Tuning a minibinder against the mRNA interferase HigB

A tyrosine on one of the strands of the mRNA interferase HigB marks this binding site, which also offers valine, isoleucine, histidine and several arginines. The binder is a 90-residue helical protein that meets this surface mainly with its first two helices.

Target: MIMRLVANRALLDFSARYHAAEVALQTWRKVVESRAFANFSELRSTFNTVDRVGAFDVFDIGGNKYRIVAAIHFNRQIMYIRHVFTHQEYDAWAP

Starting binder: SLLARLLKELFYEIIAAVFELLEEAPPAGGMQASLDAAIDAGREFERAGGRITVDELIERIARILAPHVPPSETRRRLREAADRARRLVQ

Predicted complex (target, then binder):
């Protein structure tokens, strides 16, 4: 069972507003959907900058330009994309 | 196919709404088991290829989430999610 992304629309909507993000986000998506991740440690071995913030895992994408905020249910290999932000939007959201 | 694409979008939007509903609810024991069951129901719905209706899925999830979320609220939010999915496929 490999990881399934729920709410892929968030990636598409963000890419529509910030076209430059499209390649980075789709590359990230391909990696996420290519394998299973049993736990946070396995996730971090693939995404070495991912950080756990409360109930969410926050991915640093495109060389620190973008943040993906996700809720991950490892038991079912489901990742819900809560938000996609520019670095500035993330700073405003995560005081 | 169009049906397969619709079922996929319905799955994604409905399960996203389940995550949102449980995030809004007070923390309680059994939430992970309820989330598991809701995801399993969504997967069964998708695999069923149209044999399970959207209304049947919504009612199953409302029952699953009842310990945490009033069934009327679950129905409302999931129906809104289903409407969003239909618009995405049009």
């Amino acid at each position: 069972m490999i990881m399934r992304l729920v709410a892929n629309r968030a990636l598409l909507d963000f890419s529509a507003r910030y076209h430059a993000a499209e390649v980075a986000l789709q590359t990230w998506r391909k990696v996420v959907e290519s394998r299973a991740f049993a736990n946070f440690s396995e996730l971090r071995s693939t995404f070495n900058t991912v950080d756990r913030v409360g109930a969410f895992d926050v991915f640093d994408i495109g060389g620190n330009k973008y943040r993906i905020v996700a809720a991950i249910h490892f038991n079912r290999q489901i990742m819900y994309i809560r938000h996609v932000f520019t670095h500035q939007e993330y700073d405003a959201w995560a005081p | 196919s169009l049906l397969a694409r619709l079922l996929k979008e319905l799955f994604y939007e409905i399960i996203a709404a389940v995550f949102e509903l449980l995030e809004e609810a007070p923390p309680a024991g059994g939430m992970q088991a309820s989330l598991d069951a809701a995801i399993d129901a969504g997967r069964e719905f998708e695999r069923a290829g149209g044999r399970i209706t959207v209304d049947e899925l919504i009612e199953r999830i409302a029952r699953i989430l009842a310990p945490h979320v009033p069934p009327s609220e679950t129905r409302r939010r999931l129906r809104e999610a289903a409407d969003r999915a239909r618009r995405l496929v049009q």

All structures and binding changes here come from computation on predicted complexes, and none is measured. Every swap is in the binder, and each design is built from the best design so far.

With Y12D and E20D in helix 1, predicted affinity rises far above the starting design's. D12 keeps the tyrosine's contact with target V6 and adds a salt bridge to target R4. D20 retains the hydrogen bond to that central tyrosine, Y80, now rests against it, and pairs with target R82. Short acids seem to suit this arginine-rich site, though neither swap is tested alone. Both carry forward.

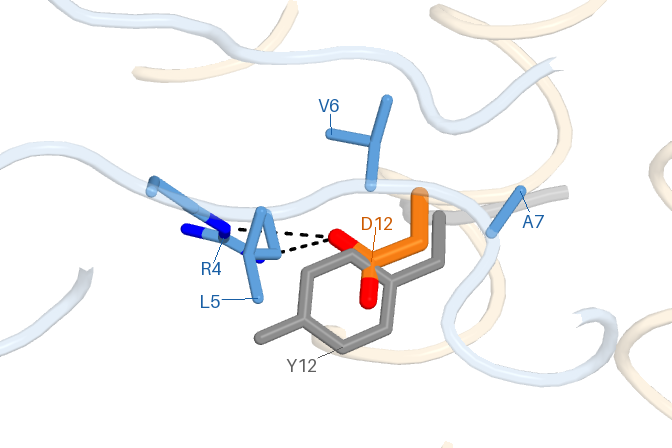
Y12D beside target R4 and V6, with the old side chain gray, the new one orange and target residues blue. Throughout, dashed lines are the polar contacts of just the one model drawn; only those that persist from model to model count as bonds in the text.

Checked in silico, F11D, E13P and F19W look like a major downgrade. Beforehand, binder F11 lies against target R4, V6 and I78, binder E13 pairs with target R9, and binder F19 covers target A71, H73, I78 and Y80. No reliable complex emerges, so lost packing, crowding and a proline-disrupted helix are only plausible causes.

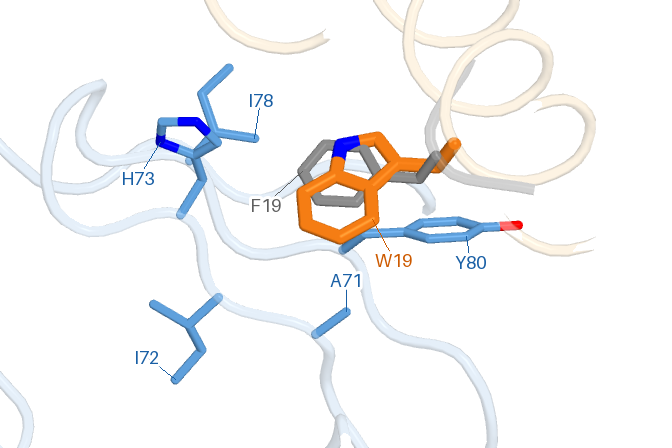
F19W among target A71, H73, I78 and Y80.

The modelled binding verdict on F19G with E46D is much worse. The binder cannot be placed with confidence. Glycine removes the ring covering the target's strands and tends to loosen helices, while the shorter acid at 46 may fall short of its partner, target R4.

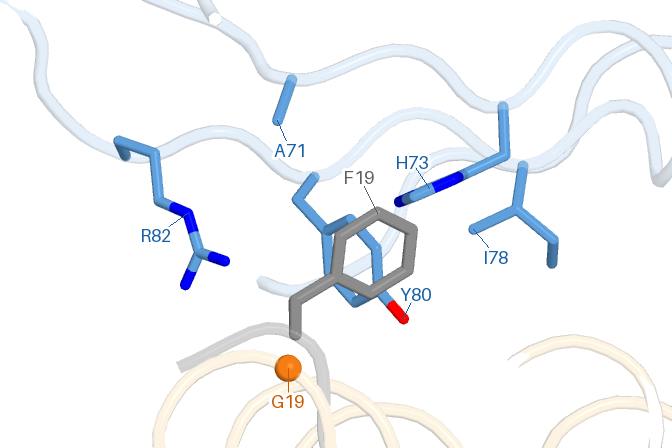
F19G facing target A71, H73, I78 and Y80.

On a quick computational pass, I15V, M31K and R43L seem to hurt binding. Position 15 still only grazes target I78, and 31 has no lasting contact either way. The likelier cause is L43, which loses the arginine's contact with target M1 and its hydrogen bond to the target R76 backbone. Binder D36 also loses its salt bridge to that residue.

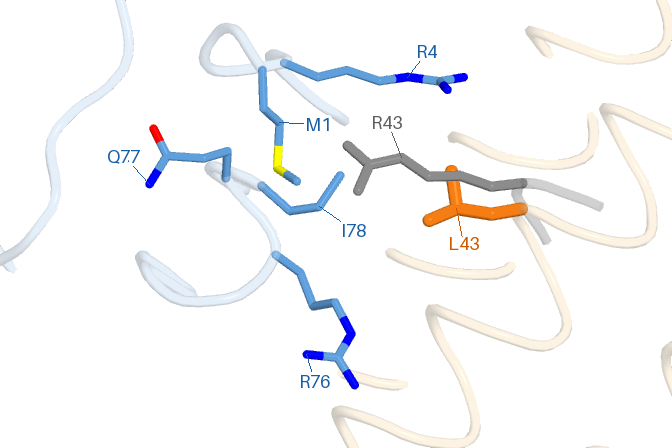
R43L near target M1, R4 and R76.

For binding, F11Y, D12T and A16V are predicted to be highly detrimental. There is no trustworthy structure to read. Threonine cannot keep the salt bridge to target R4, and the added hydroxyl at 11 or the branched valine beside target Y80 may fit poorly.

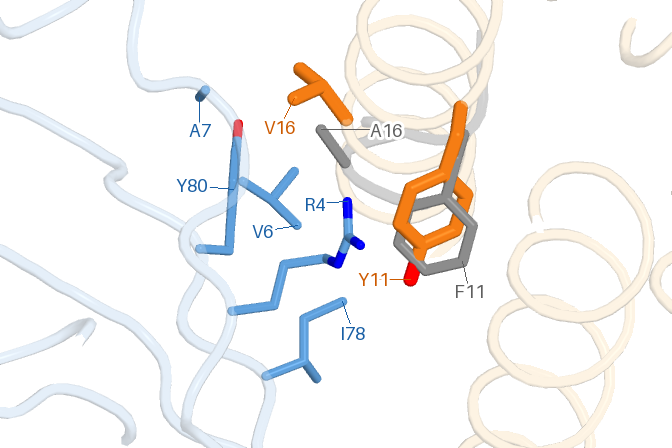
A16V and F11Y with target R4, V6, I78 and Y80.

The D36N and R43E variant's computed affinity sinks far below that of the best design so far. N36 still hydrogen-bonds to target H73, but the salt bridge to target R76 passes to E43, which gives up the arginine's contacts. Binder D20 also loses its pairing with target R82, suggesting that changes on helix 2 can unsettle helix 1.

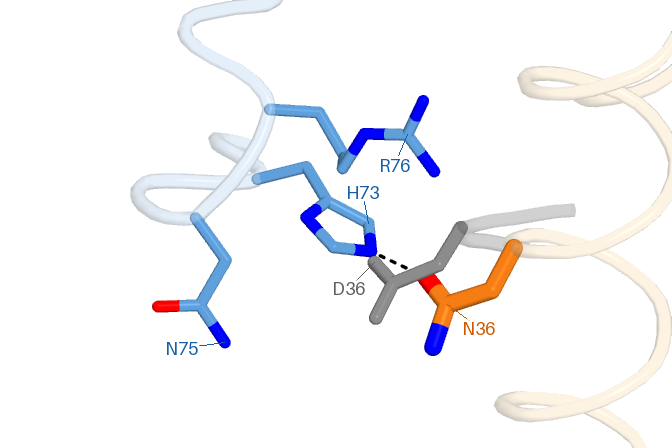
D36N beside target H73, N75 and R76.

In silico, E23K, D40T and R84Q look like a large step down. K23 still touches target F56 but puts a positive charge where an acid paired with target R82. T40 reduces a salt bridge with target R76 to a hydrogen bond. Q84 removes a like charge near target R9, apparently too little to compensate.

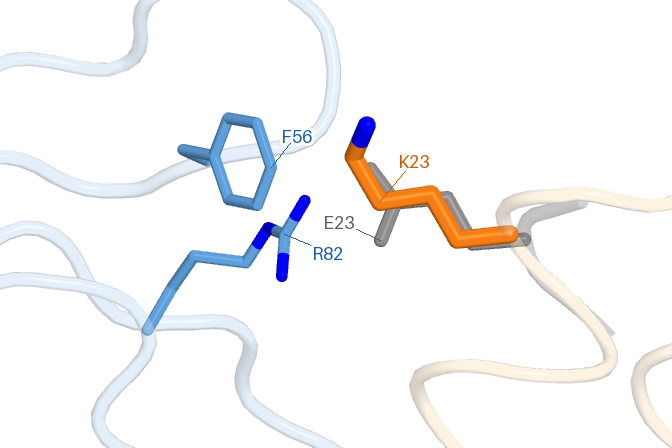
E23K with target F56 and R82.

For K8R, D12N and R43P, the predicted verdict is sharply worsened binding. The model settles on no dependable arrangement. Proline probably distorts helix 2, and asparagine removes the charge facing target R4, but the three effects cannot be separated.

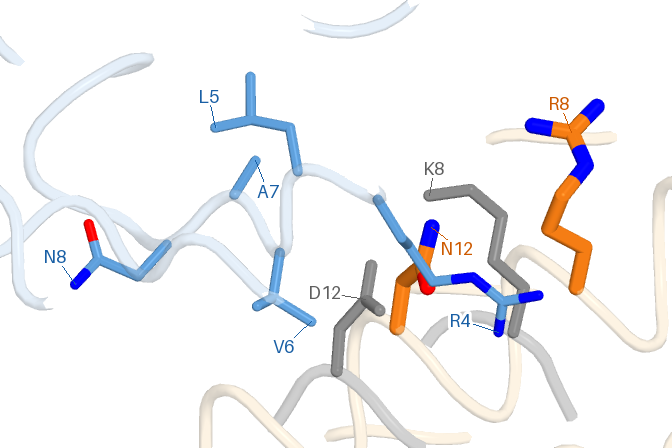
D12N and K8R along target R4, V6 and N8.

A pass through the model suggests that I15F with I39V hurts binding. The larger F15 merely brushes target V6. V39, one carbon smaller than isoleucine, stays against target R76 and I78 but no longer reaches target H73, which may leave this patch underfilled.

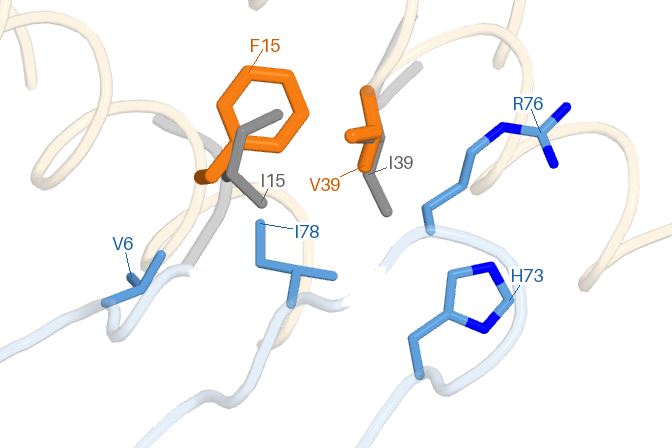
I39V and I15F near target V6, H73, R76 and I78.

K8R, Q32S and A33D are expected to be beneficial for binding. Where lysine only skims the target, R8 lies against target R4, despite their like charges. S32 gives up a hydrogen bond to target H73, and position 33 makes no stable contact before or after. Arginines can stack, which might help, but the contacts do not clearly explain the gain. All three swaps carry forward.

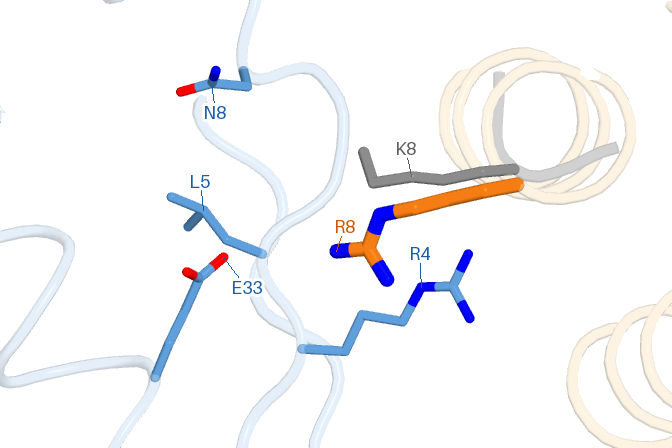
K8R beside target R4, N8 and E33.

With D12N and S32E, predicted affinity falls below that of the new best design so far. N12 trades the salt bridge with target R4 for a hydrogen bond. E32 gains contact with target H73, but binder D36 loses its salt bridge to target R76. The lost charge pairs probably outweigh the additions.

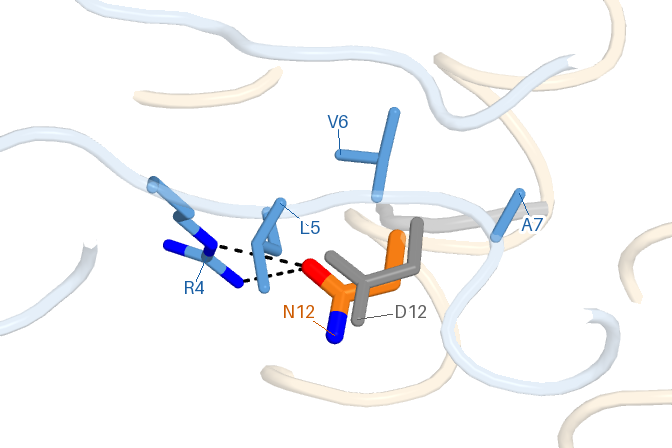
D12N with target R4 and V6.

Checked computationally, D12N with R43F looks like a severe downgrade. N12 keeps only its contact with target V6. F43 settles against target I78 but cannot supply the arginine's hydrogen bond, and binder F19 loses touch with target H73. Hydrophobic bulk seems a poor substitute at 43.

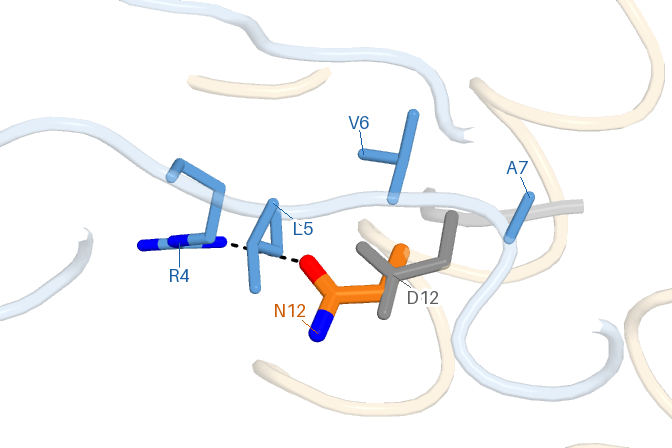
D12N facing target R4, L5, V6 and A7.

The computed verdict on R8M, D12N and L35F is much weaker binding. M8, through a backbone hydrogen bond, and N12 both still reach target R4, but the salt bridge is gone. F35 touches target H73 as leucine does. Helix 1 loses packing at target V6, A71 and Y80, which suggests a looser seat.

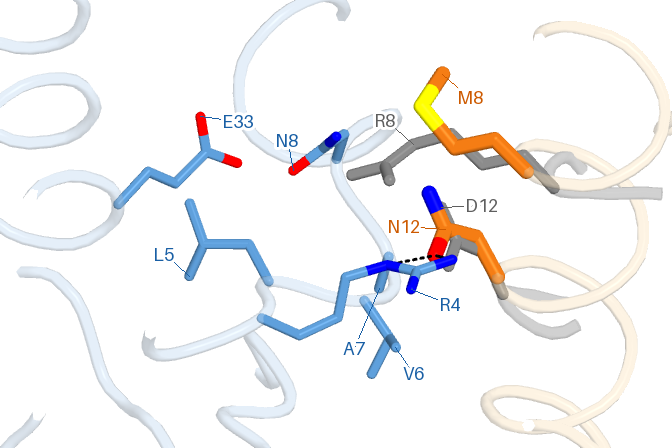
D12N and R8M near target R4, V6 and N8.

On a quick modelling pass, D33G, H68Y and L88R seem roughly binding-neutral. Position 33 and loop position 68 form no persistent target contacts in either version. R88 replaces packing against target R9 with a nearby like charge, so this helix 4 contact may matter little. These swaps are not kept.

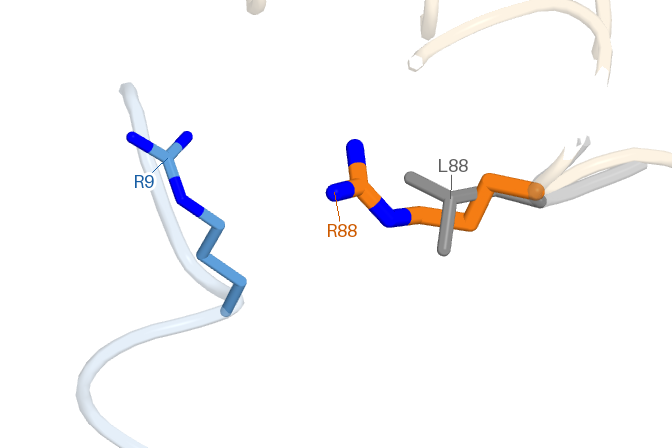
L88R beside target R9.

S32L, L35Q and D36M are modelled as detrimental to binding. L32 only grazes target H73, while Q35 gains a hydrogen bond to it. M36 lies against target N75 and R76 but loses the aspartate's hydrogen bond and salt bridge, a plausible cost alongside some lost helix 1 packing.

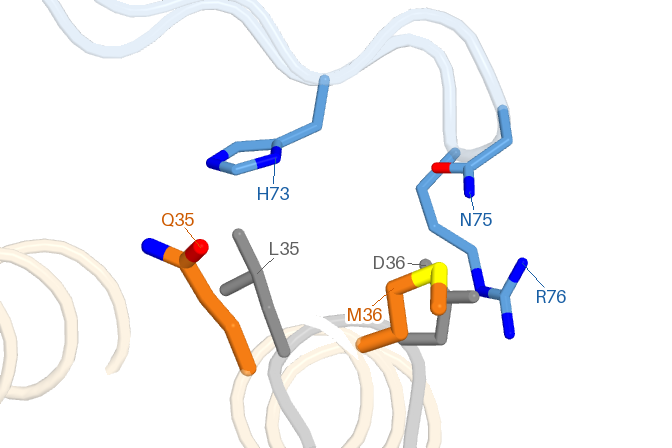
D36M and L35Q with target H73, N75 and R76.

The R8E and A16Q variant's expected affinity drops below that of the best design so far. Despite its complementary charge, E8 hardly meets target R4. Q16 extends the alanine's contact with target Y80 to target V6 and A7. Either the packing at 8 is missed or glutamine is too bulky at 16, or possibly both.

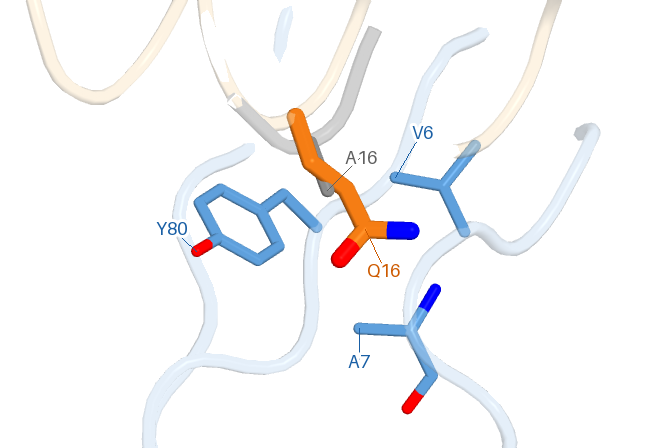
A16Q among target V6, A7 and Y80.

In silico, L35T with I39Y looks like a steep downgrade. The binder docks differently: T35 moves from target H73 to Y80, and Y39 leaves target R76 and I78 to lie against target A71, H73 and Y80. The tyrosine may be too large for the original fit.

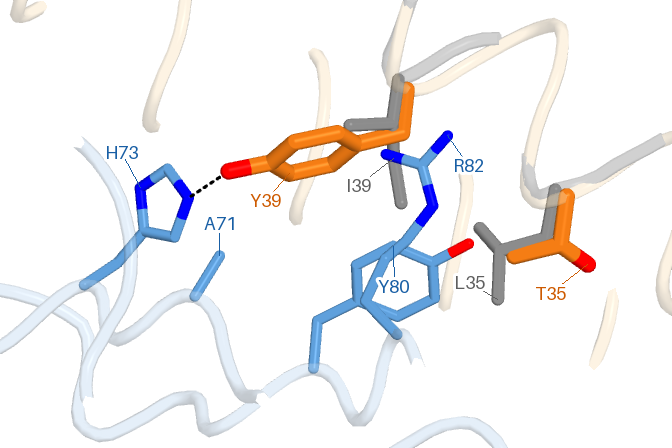
I39Y and L35T near target A71, H73, Y80 and R82, with the old binder laid onto the new pose.

The best design overall carries K8R, Y12D, E20D, Q32S and A33D. It is predicted to bind far better than the start, with a confidently modelled interface.

Final binder: SLLARLLRELFDEIIAAVFDLLEEAPPAGGMSDSLDAAIDAGREFERAGGRITVDELIERIARILAPHVPPSETRRRLREAADRARRLVQ

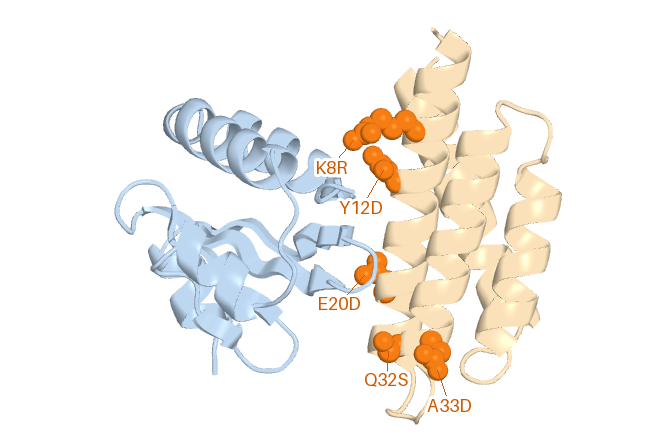
The whole final complex, with the target pale blue, the binder pale orange and side chains that differ from the start as orange spheres.

The predictions favor a hydrophobic center ringed by acids. In the center, binder F11, A16, F19, L35 and I39 cover target V6, A71, H73, I78 and Y80. Phenylalanines at 11 and 19, a small residue at 16 and medium aliphatic chains at 35 and 39 fare best among those tried. Around them, binder D12 and E46 pair with target R4, binder D20 with target R82, and binder D36 and D40 with target R76. Arginine is favored at binder position 43, where it reaches the target backbone, and more tentatively at 8.

Because the swaps come in groups, these preferences are inferences. Still, the predictions argue against neutralizing or reversing the interface acids, including binder E23, against resizing the central side chains, and against putting proline in the contact helices or glycine in the hydrophobic center.